Interviewer: The target is a DUF2505 domain-containing protein from Myxococcia, possibly just one domain of it: MPKLTINYSQDIETVYRFVTDVDVIKKRSESFGEKNIRIELDEAGGTKTITSTREIESDLPGFAKRLFNATNTIVERREWRDAGDKKTCKAHIDILKTPGSIDTNVTISPNGTGCTYDIEFEVTAKVPLIRKKLEEFVAKTTMEGVRDEHDYNQREIDSAG

The starting design is an 85-residue minibinder: SKHLNMGERLIVILIIFKTGAEMVKTAYQIKAAPKGSEESRRLKRELHALADVLFDLVVRLAPKKKDDVRQLVREIVDILLKYAA

The predicted pose of the binder on its target:
Amino acid sequence: MPKLTINYSQDIETVYRFVTDVDVIKKRSESFGEKNIRIELDEAGGTKTITSTREIESDLPGFAKRLFNATNTIVERREWRDAGDKKTCKAHIDILKTPGSIDTNVTISPNGTGCTYDIEFEVTAKVPLIRKKLEEFVAKTTMEGVRDEHDYNQREIDSAG
Amino acid sequence: SKHLNMGERLIVILIIFKTGAEMVKTAYQIKAAPKGSEESRRLKRELHALADVLFDLVVRLAPKKKDDVRQLVREIVDILLKYAA
């Protein structure tokens, strides 16, 4: 199960507000090219639940645009909870009519004047014949993405402060 | 537009799996088609078109490793064509 650790210089409440801000989430979805974005926030009993449904079309270069023009519907549910001095999230992400989904577990923990963002992934894929090749590539790129994600998030939070 | 946060990367991974599944479906159709037929040739062209889609999606995850991605996609197509032979 891939794991990522991100260290933020900002405190846990600042990071938590950023990652649960519906306007921030919507702008990220728009910047990724997602359309028909519906985000709902429910706060009850110390749980903040964020549900998102949106569509993305493959932006395909070259001749492939005429052969493969699929709209993908993304469905995502995130449940944030307090856990003592930490924040935890369980999330489920899938794409309708796709043989796969991703479950994540996040823990944000205080660390001095900053915080630590720990994320674990479980990818479920049912793609016969080529599963091992796809899984090998995902494993190879996951660790490379850790540092890029950290650097990007740090810059975005710093620019917002 | 080129930077992917981890959530965006996960979405791209799911789309990659969908594309891979379409390639497998195409390989099953090639195997079922009469050998040497125009249907078989058309399906092989469709498989290669899906491979180009797969290449573009996988490059988004690893833009600095384009040659590795090209080799991965070629290996996938080779597995599928060997299956369909």

Where do they meet?

Designer: Binder helix 1 lies against target strand residues, including I74, I95 and I102, and the helix bearing V138. Helix 2 reaches the target's L60 to F68 stretch and F137, while helix 3 covers L129, I130 and K133. All the complexes are models, and the binding outcomes are predicted from them, not measured.

Interviewer: How does I13M + K65N compare with the start?

Designer: It ranks better and becomes the running best. On helix 1, methionine keeps the isoleucine's contact with target V138 and also reaches I95 and I102. In a binder loop, N65 gives up a salt bridge to target E144 but removes a like charge near K140. The pose shifts too, so neither replacement gets sole credit.

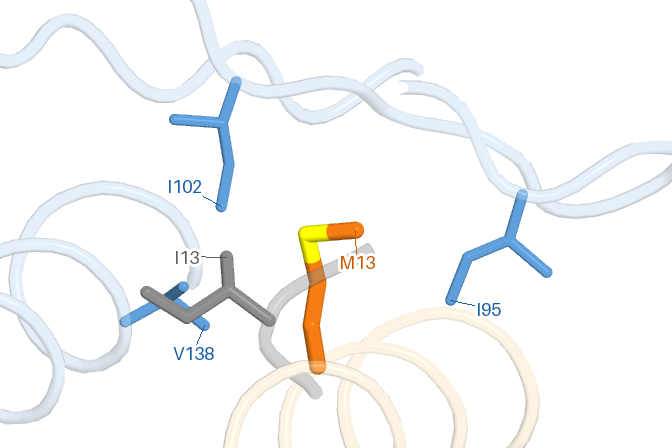
I13M is shown with the old side chain gray, the new one orange, and target I95, I102 and V138 blue. The close-ups each come from a single predicted structure, whose polar contacts are dashed; the text goes by what most predictions agree on, which may be fewer bonds.

Interviewer: What about M13->I + R60->M?

Designer: That candidate ranks worse. Isoleucine retreats from target I95 and I102, and position 60 on helix 2 loses its contact with target P61. Either loss could matter.

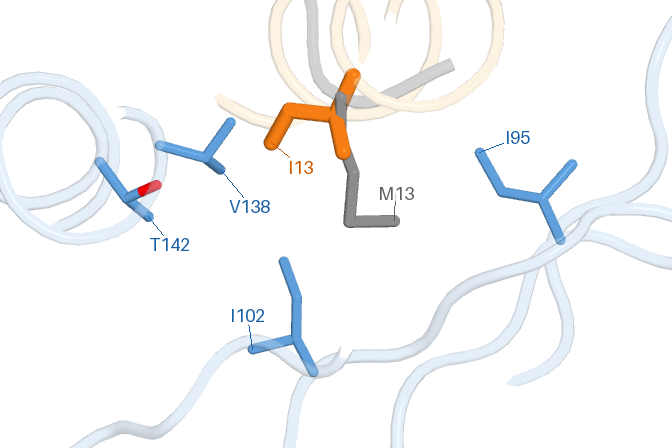
M13->I is shown with target I95, I102, V138 and T142.

Interviewer: And E75->I + I76->R?

Designer: It ranks far worse. On helix 3, E75 forms a salt bridge with target K133, and I76 rests against I130 and L134. The candidate cannot be placed reliably, so its contacts are unknown. Removing a charge pair while pushing arginine into a hydrophobic patch is a plausible cause.

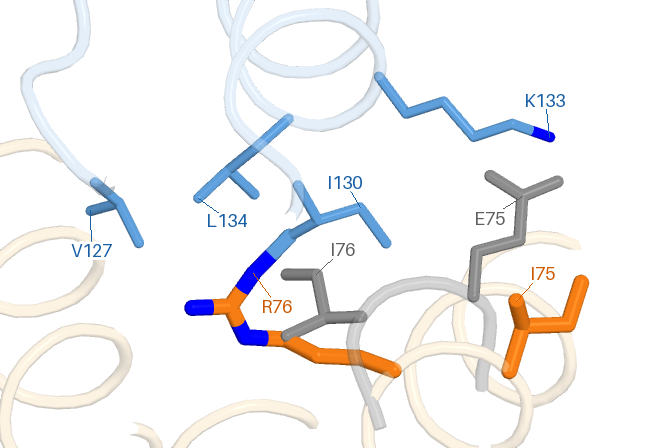
E75->I + I76->R appears beside target V127, I130, K133 and L134.

Interviewer: What does I11->S do?

Designer: This one ranks worse. The helix 1 isoleucine leans on target I56, whereas serine hydrogen-bonds to S58. In this setting, the polar bond apparently does not repay the lost hydrophobic contact.

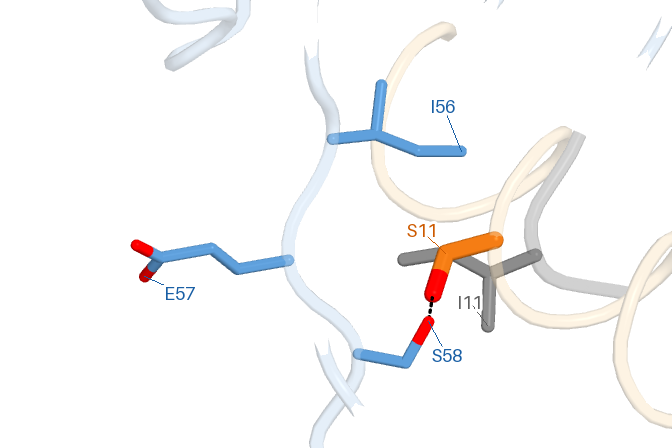
I11->S is drawn with target I56, E57 and S58.

Interviewer: How does N5->T + I15->D fare?

Designer: Worse than the running best. Loop position 5 touches target F32 either way. On helix 1, position 15 leaves target F68 to meet L60 and hydrogen-bond to S58. A charge among those nonpolar residues may be costly.

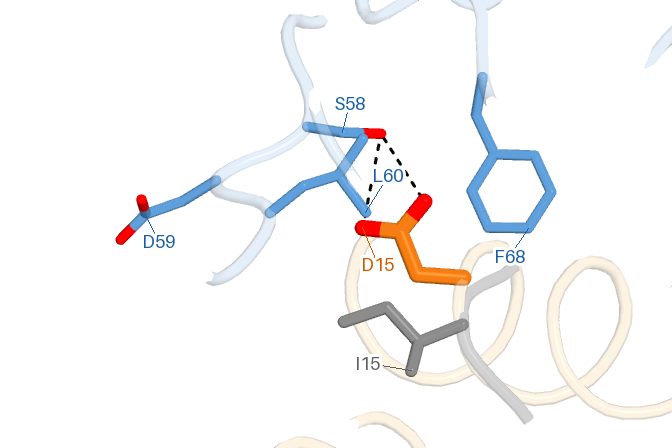
I15->D is shown among target S58, D59, L60 and F68.

Interviewer: What happens with N5->V + G7->Y?

Designer: The pair ranks worse. Position 5 moves from target F32 to E149. G7, on helix 1, only grazes target F32 and E34, while tyrosine reaches I56. Binder M6 also loses F32, so the edits may displace this end of the helix.

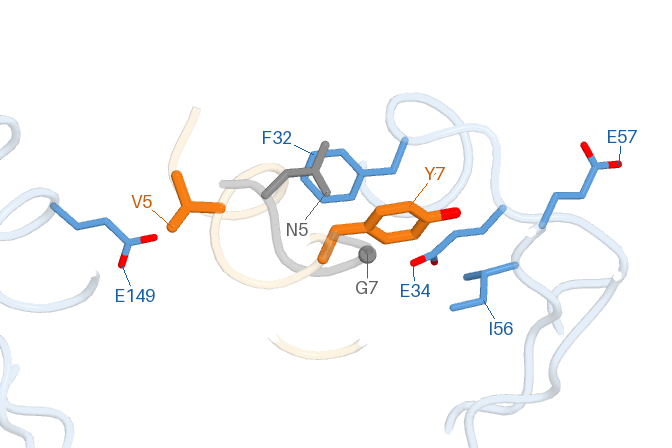
N5->V + G7->Y appears with target F32, E34, I56, E57 and E149.

Interviewer: And Y28->L + I79->F?

Designer: It also ranks worse. Leucine on helix 1 drops the tyrosine's contact with target L129. On helix 3, phenylalanine keeps target I130 but exchanges K133 for L129. Contacts along helix 1 rearrange too, obscuring the cause.

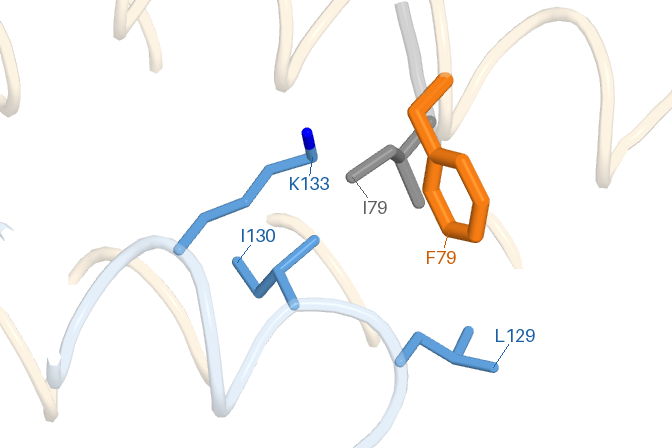
I79->F is drawn beside target L129, I130 and K133.

Interviewer: What about I15->D alone?

Designer: It ranks worse by itself. Aspartate again trades target F68 for L60 and a hydrogen bond to S58. That isolates the replacement as unfavorable and suggests this target loop prefers a hydrophobic partner.

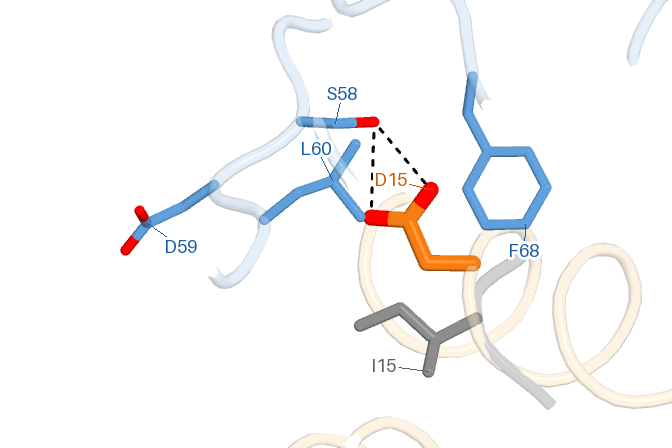
I15->D appears with target S58, D59, L60 and F68.

Interviewer: How does V58->M do?

Designer: The candidate ranks worse. Both side chains meet target F137 from helix 2, so the local contact doesn't explain it. Elsewhere, binder L10, M13 and L14 lose target I74, I95 and F68 respectively, perhaps because the longer side chain nudges the binder.

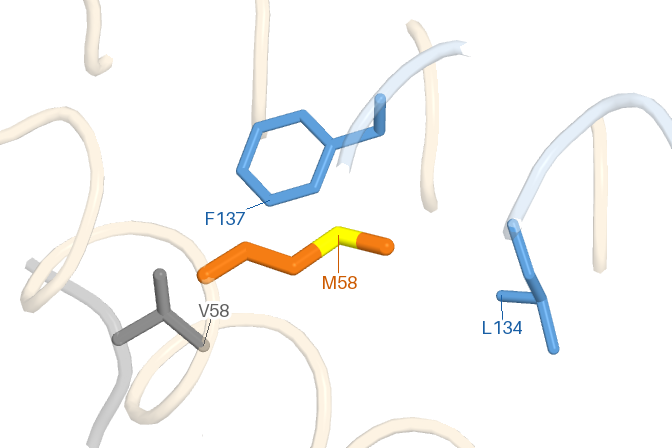
V58->M is shown beside target L134 and F137.

Interviewer: And K18->I + I79->E?

Designer: That ranks worse too. On helix 1, isoleucine keeps target F68 and adds T98. Glutamate still lies against target I130 and K133, but binder E75 loses its salt bridge to K133. The added acid may disturb that pairing, though its effect isn't isolated.

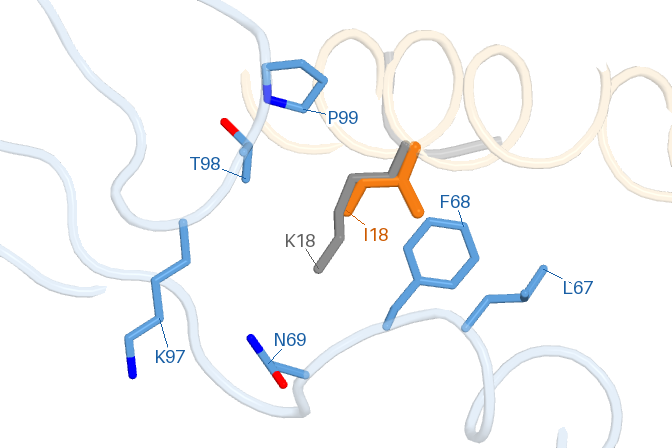
K18->I is drawn with target L67, F68, N69, K97, T98 and P99.

Interviewer: What comes of F17->S + V53->G?

Designer: It ranks far worse. The F17 ring on helix 1 fills a target pocket that includes P99, V123, A125, L134 and V138, and serine retains only P99. Glycine nearly loses the valine's contact with target F63 and may loosen helix 2. The emptied pocket is a likely contributor.

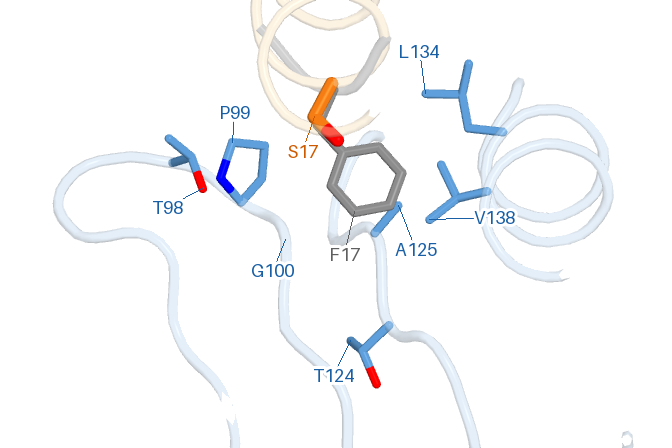
F17->S appears among target T98, P99, G100, T124, A125, L134 and V138.

Interviewer: What about L14->G?

Designer: It ranks better and is carried forward. Leucine contacts target F68, N72, I95 and T98, while glycine only brushes I95, T98 and P99. However, binder L10 gains target I93 and I102, and M6 gains T142. Removing bulk may let helix 1 settle against the strands, outweighing glycine's usual cost in a helix.

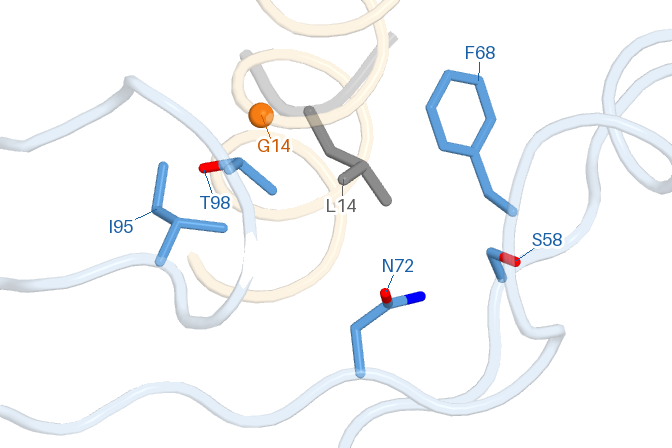
L14->G is shown with target S58, F68, N72, I95 and T98.

Interviewer: How does E8->K + I79->L compare?

Designer: It ranks about the same, so the running best stays. Position 8 on helix 1 merely skims target I56 with either charge. Leucine at 79 exchanges target I130 and K133 for L129, possibly an even trade.

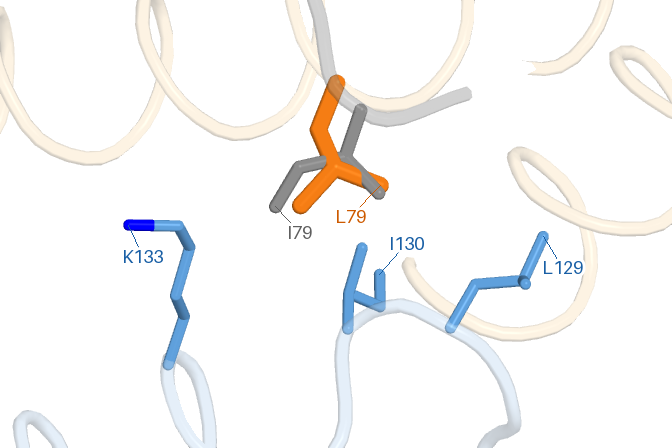
I79->L appears beside target L129, I130 and K133.

Interviewer: And L10->I?

Designer: The ranking is essentially unchanged, and leucine stays. Both isomers reach from helix 1 to target I74, I93, I95 and I102, so this hydrophobic patch seems to accept either shape.

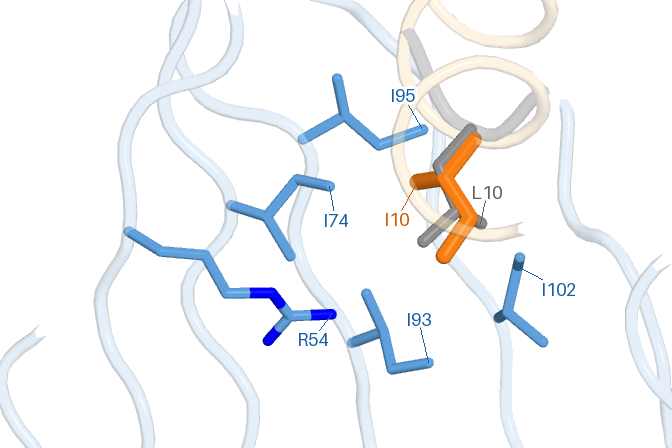
L10->I is drawn with target R54, I74, I93, I95 and I102.

Interviewer: What does M13->S do?

Designer: It ranks roughly level and isn't kept. Serine holds target V138 but loses I95 and I102. Methionine's reach therefore looks dispensable, at least with G14 present, which cautions against crediting it for the earlier gain.

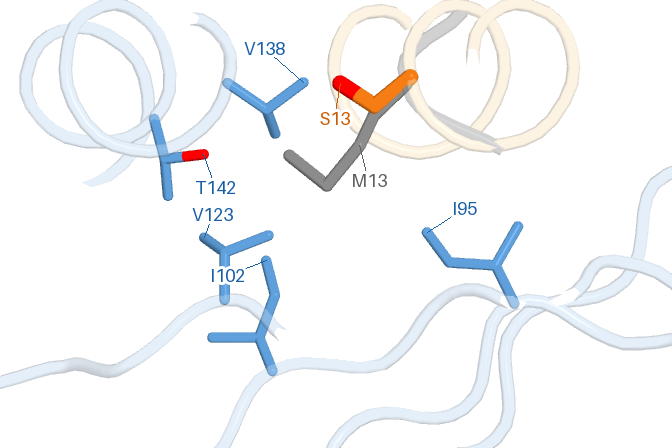
M13->S is shown among target I95, I102, V123, V138 and T142.

Interviewer: How about I11->S + R60->Q?

Designer: This candidate ranks better and becomes the running best. I11 lies against target I56, N72 and I74, whereas serine hydrogen-bonds to S58, N72 and the backbone of I56. Glutamine preserves the arginine's hydrogen bond to the target D59 backbone. Serine ranks worse alongside binder L14, so G14 may make room for this polar network, though Q60 could also contribute.

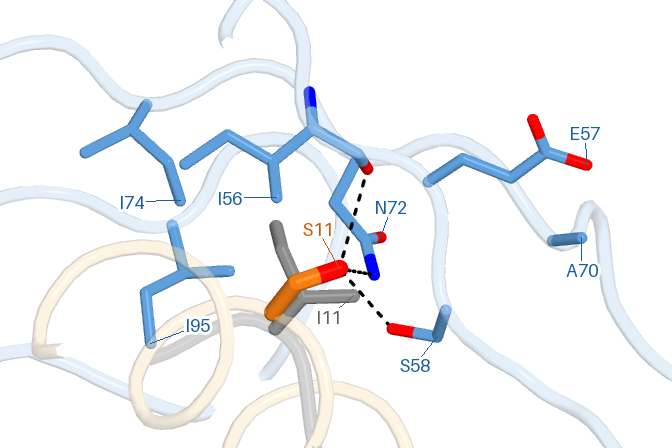
I11->S appears with target I56, E57, S58, A70, N72, I74 and I95.

Interviewer: And L10->I + L61->R?

Designer: Together they rank far worse. Position 10 keeps target I74 but swaps I93 and I102 for I95. On helix 2, L61 touches target T141, while arginine finds no stable partner. Since L10->I alone is neutral in an earlier setting, suspicion falls on the arginine.

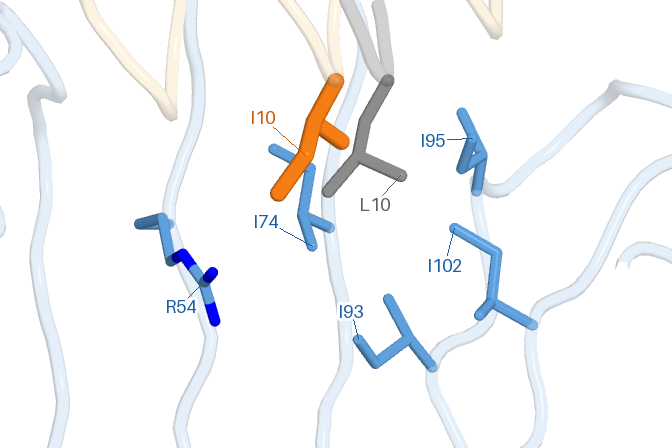
L10->I is shown beside target R54, I74, I93, I95 and I102.

Interviewer: What happens with F17->K + Y28->L?

Designer: It ranks worse. Lysine keeps target P99 and A125 and hydrogen-bonds to the T124 backbone, but loses G100, V123, L134 and V138. Position 28 gives up only glancing contact with target P128 and L129. A flexible, charged chain probably fills the pocket less well than a ring.

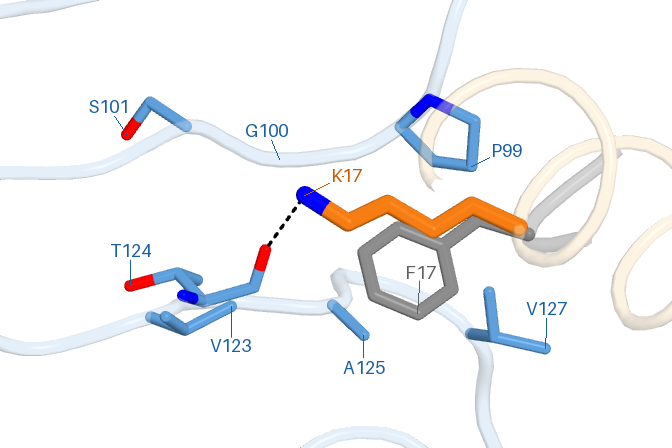
F17->K is drawn with target P99, G100, S101, V123, T124, A125 and V127.

Interviewer: Which design ranks best overall?

Designer: The one carrying I11->S + I13->M + L14->G + R60->Q + K65->N. It ranks far better than the start, with a confidently predicted interface: SKHLNMGERLSVMGIIFKTGAEMVKTAYQIKAAPKGSEESRRLKRELHALADVLFDLVVQLAPKNKDDVRQLVREIVDILLKYAA

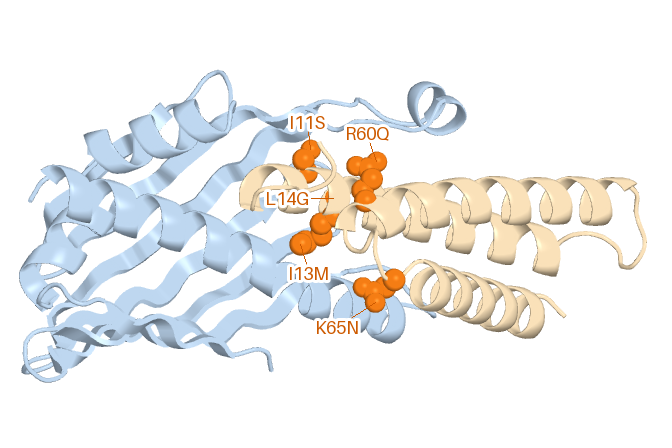
The whole final complex shows the target in pale blue and the binder in pale orange, with side chains that differ from the start as orange spheres.

Interviewer: So what does this target want from a binder?

Designer: The predictions favor a mostly hydrophobic helix 1: an aliphatic residue at 10 against the target's strands, a nonpolar one at 15 by L60 and F68, and an aromatic ring at 17 between P99 and L134. They favor glycine at 14 and, alongside it and Q60, a small hydrogen-bonding residue at 11 facing target S58 and N72. With G14, position 13 tolerates methionine or serine.

On the other helices, the favored design keeps V58 on target F137, L61 on T141, I76 and I79 around I130, and E75 paired with K133. The predictions argue against aspartate at 15 and methionine at 58. Less directly, from paired replacements, they discourage shrinking 17 or placing a charge at 17, 61 or 76.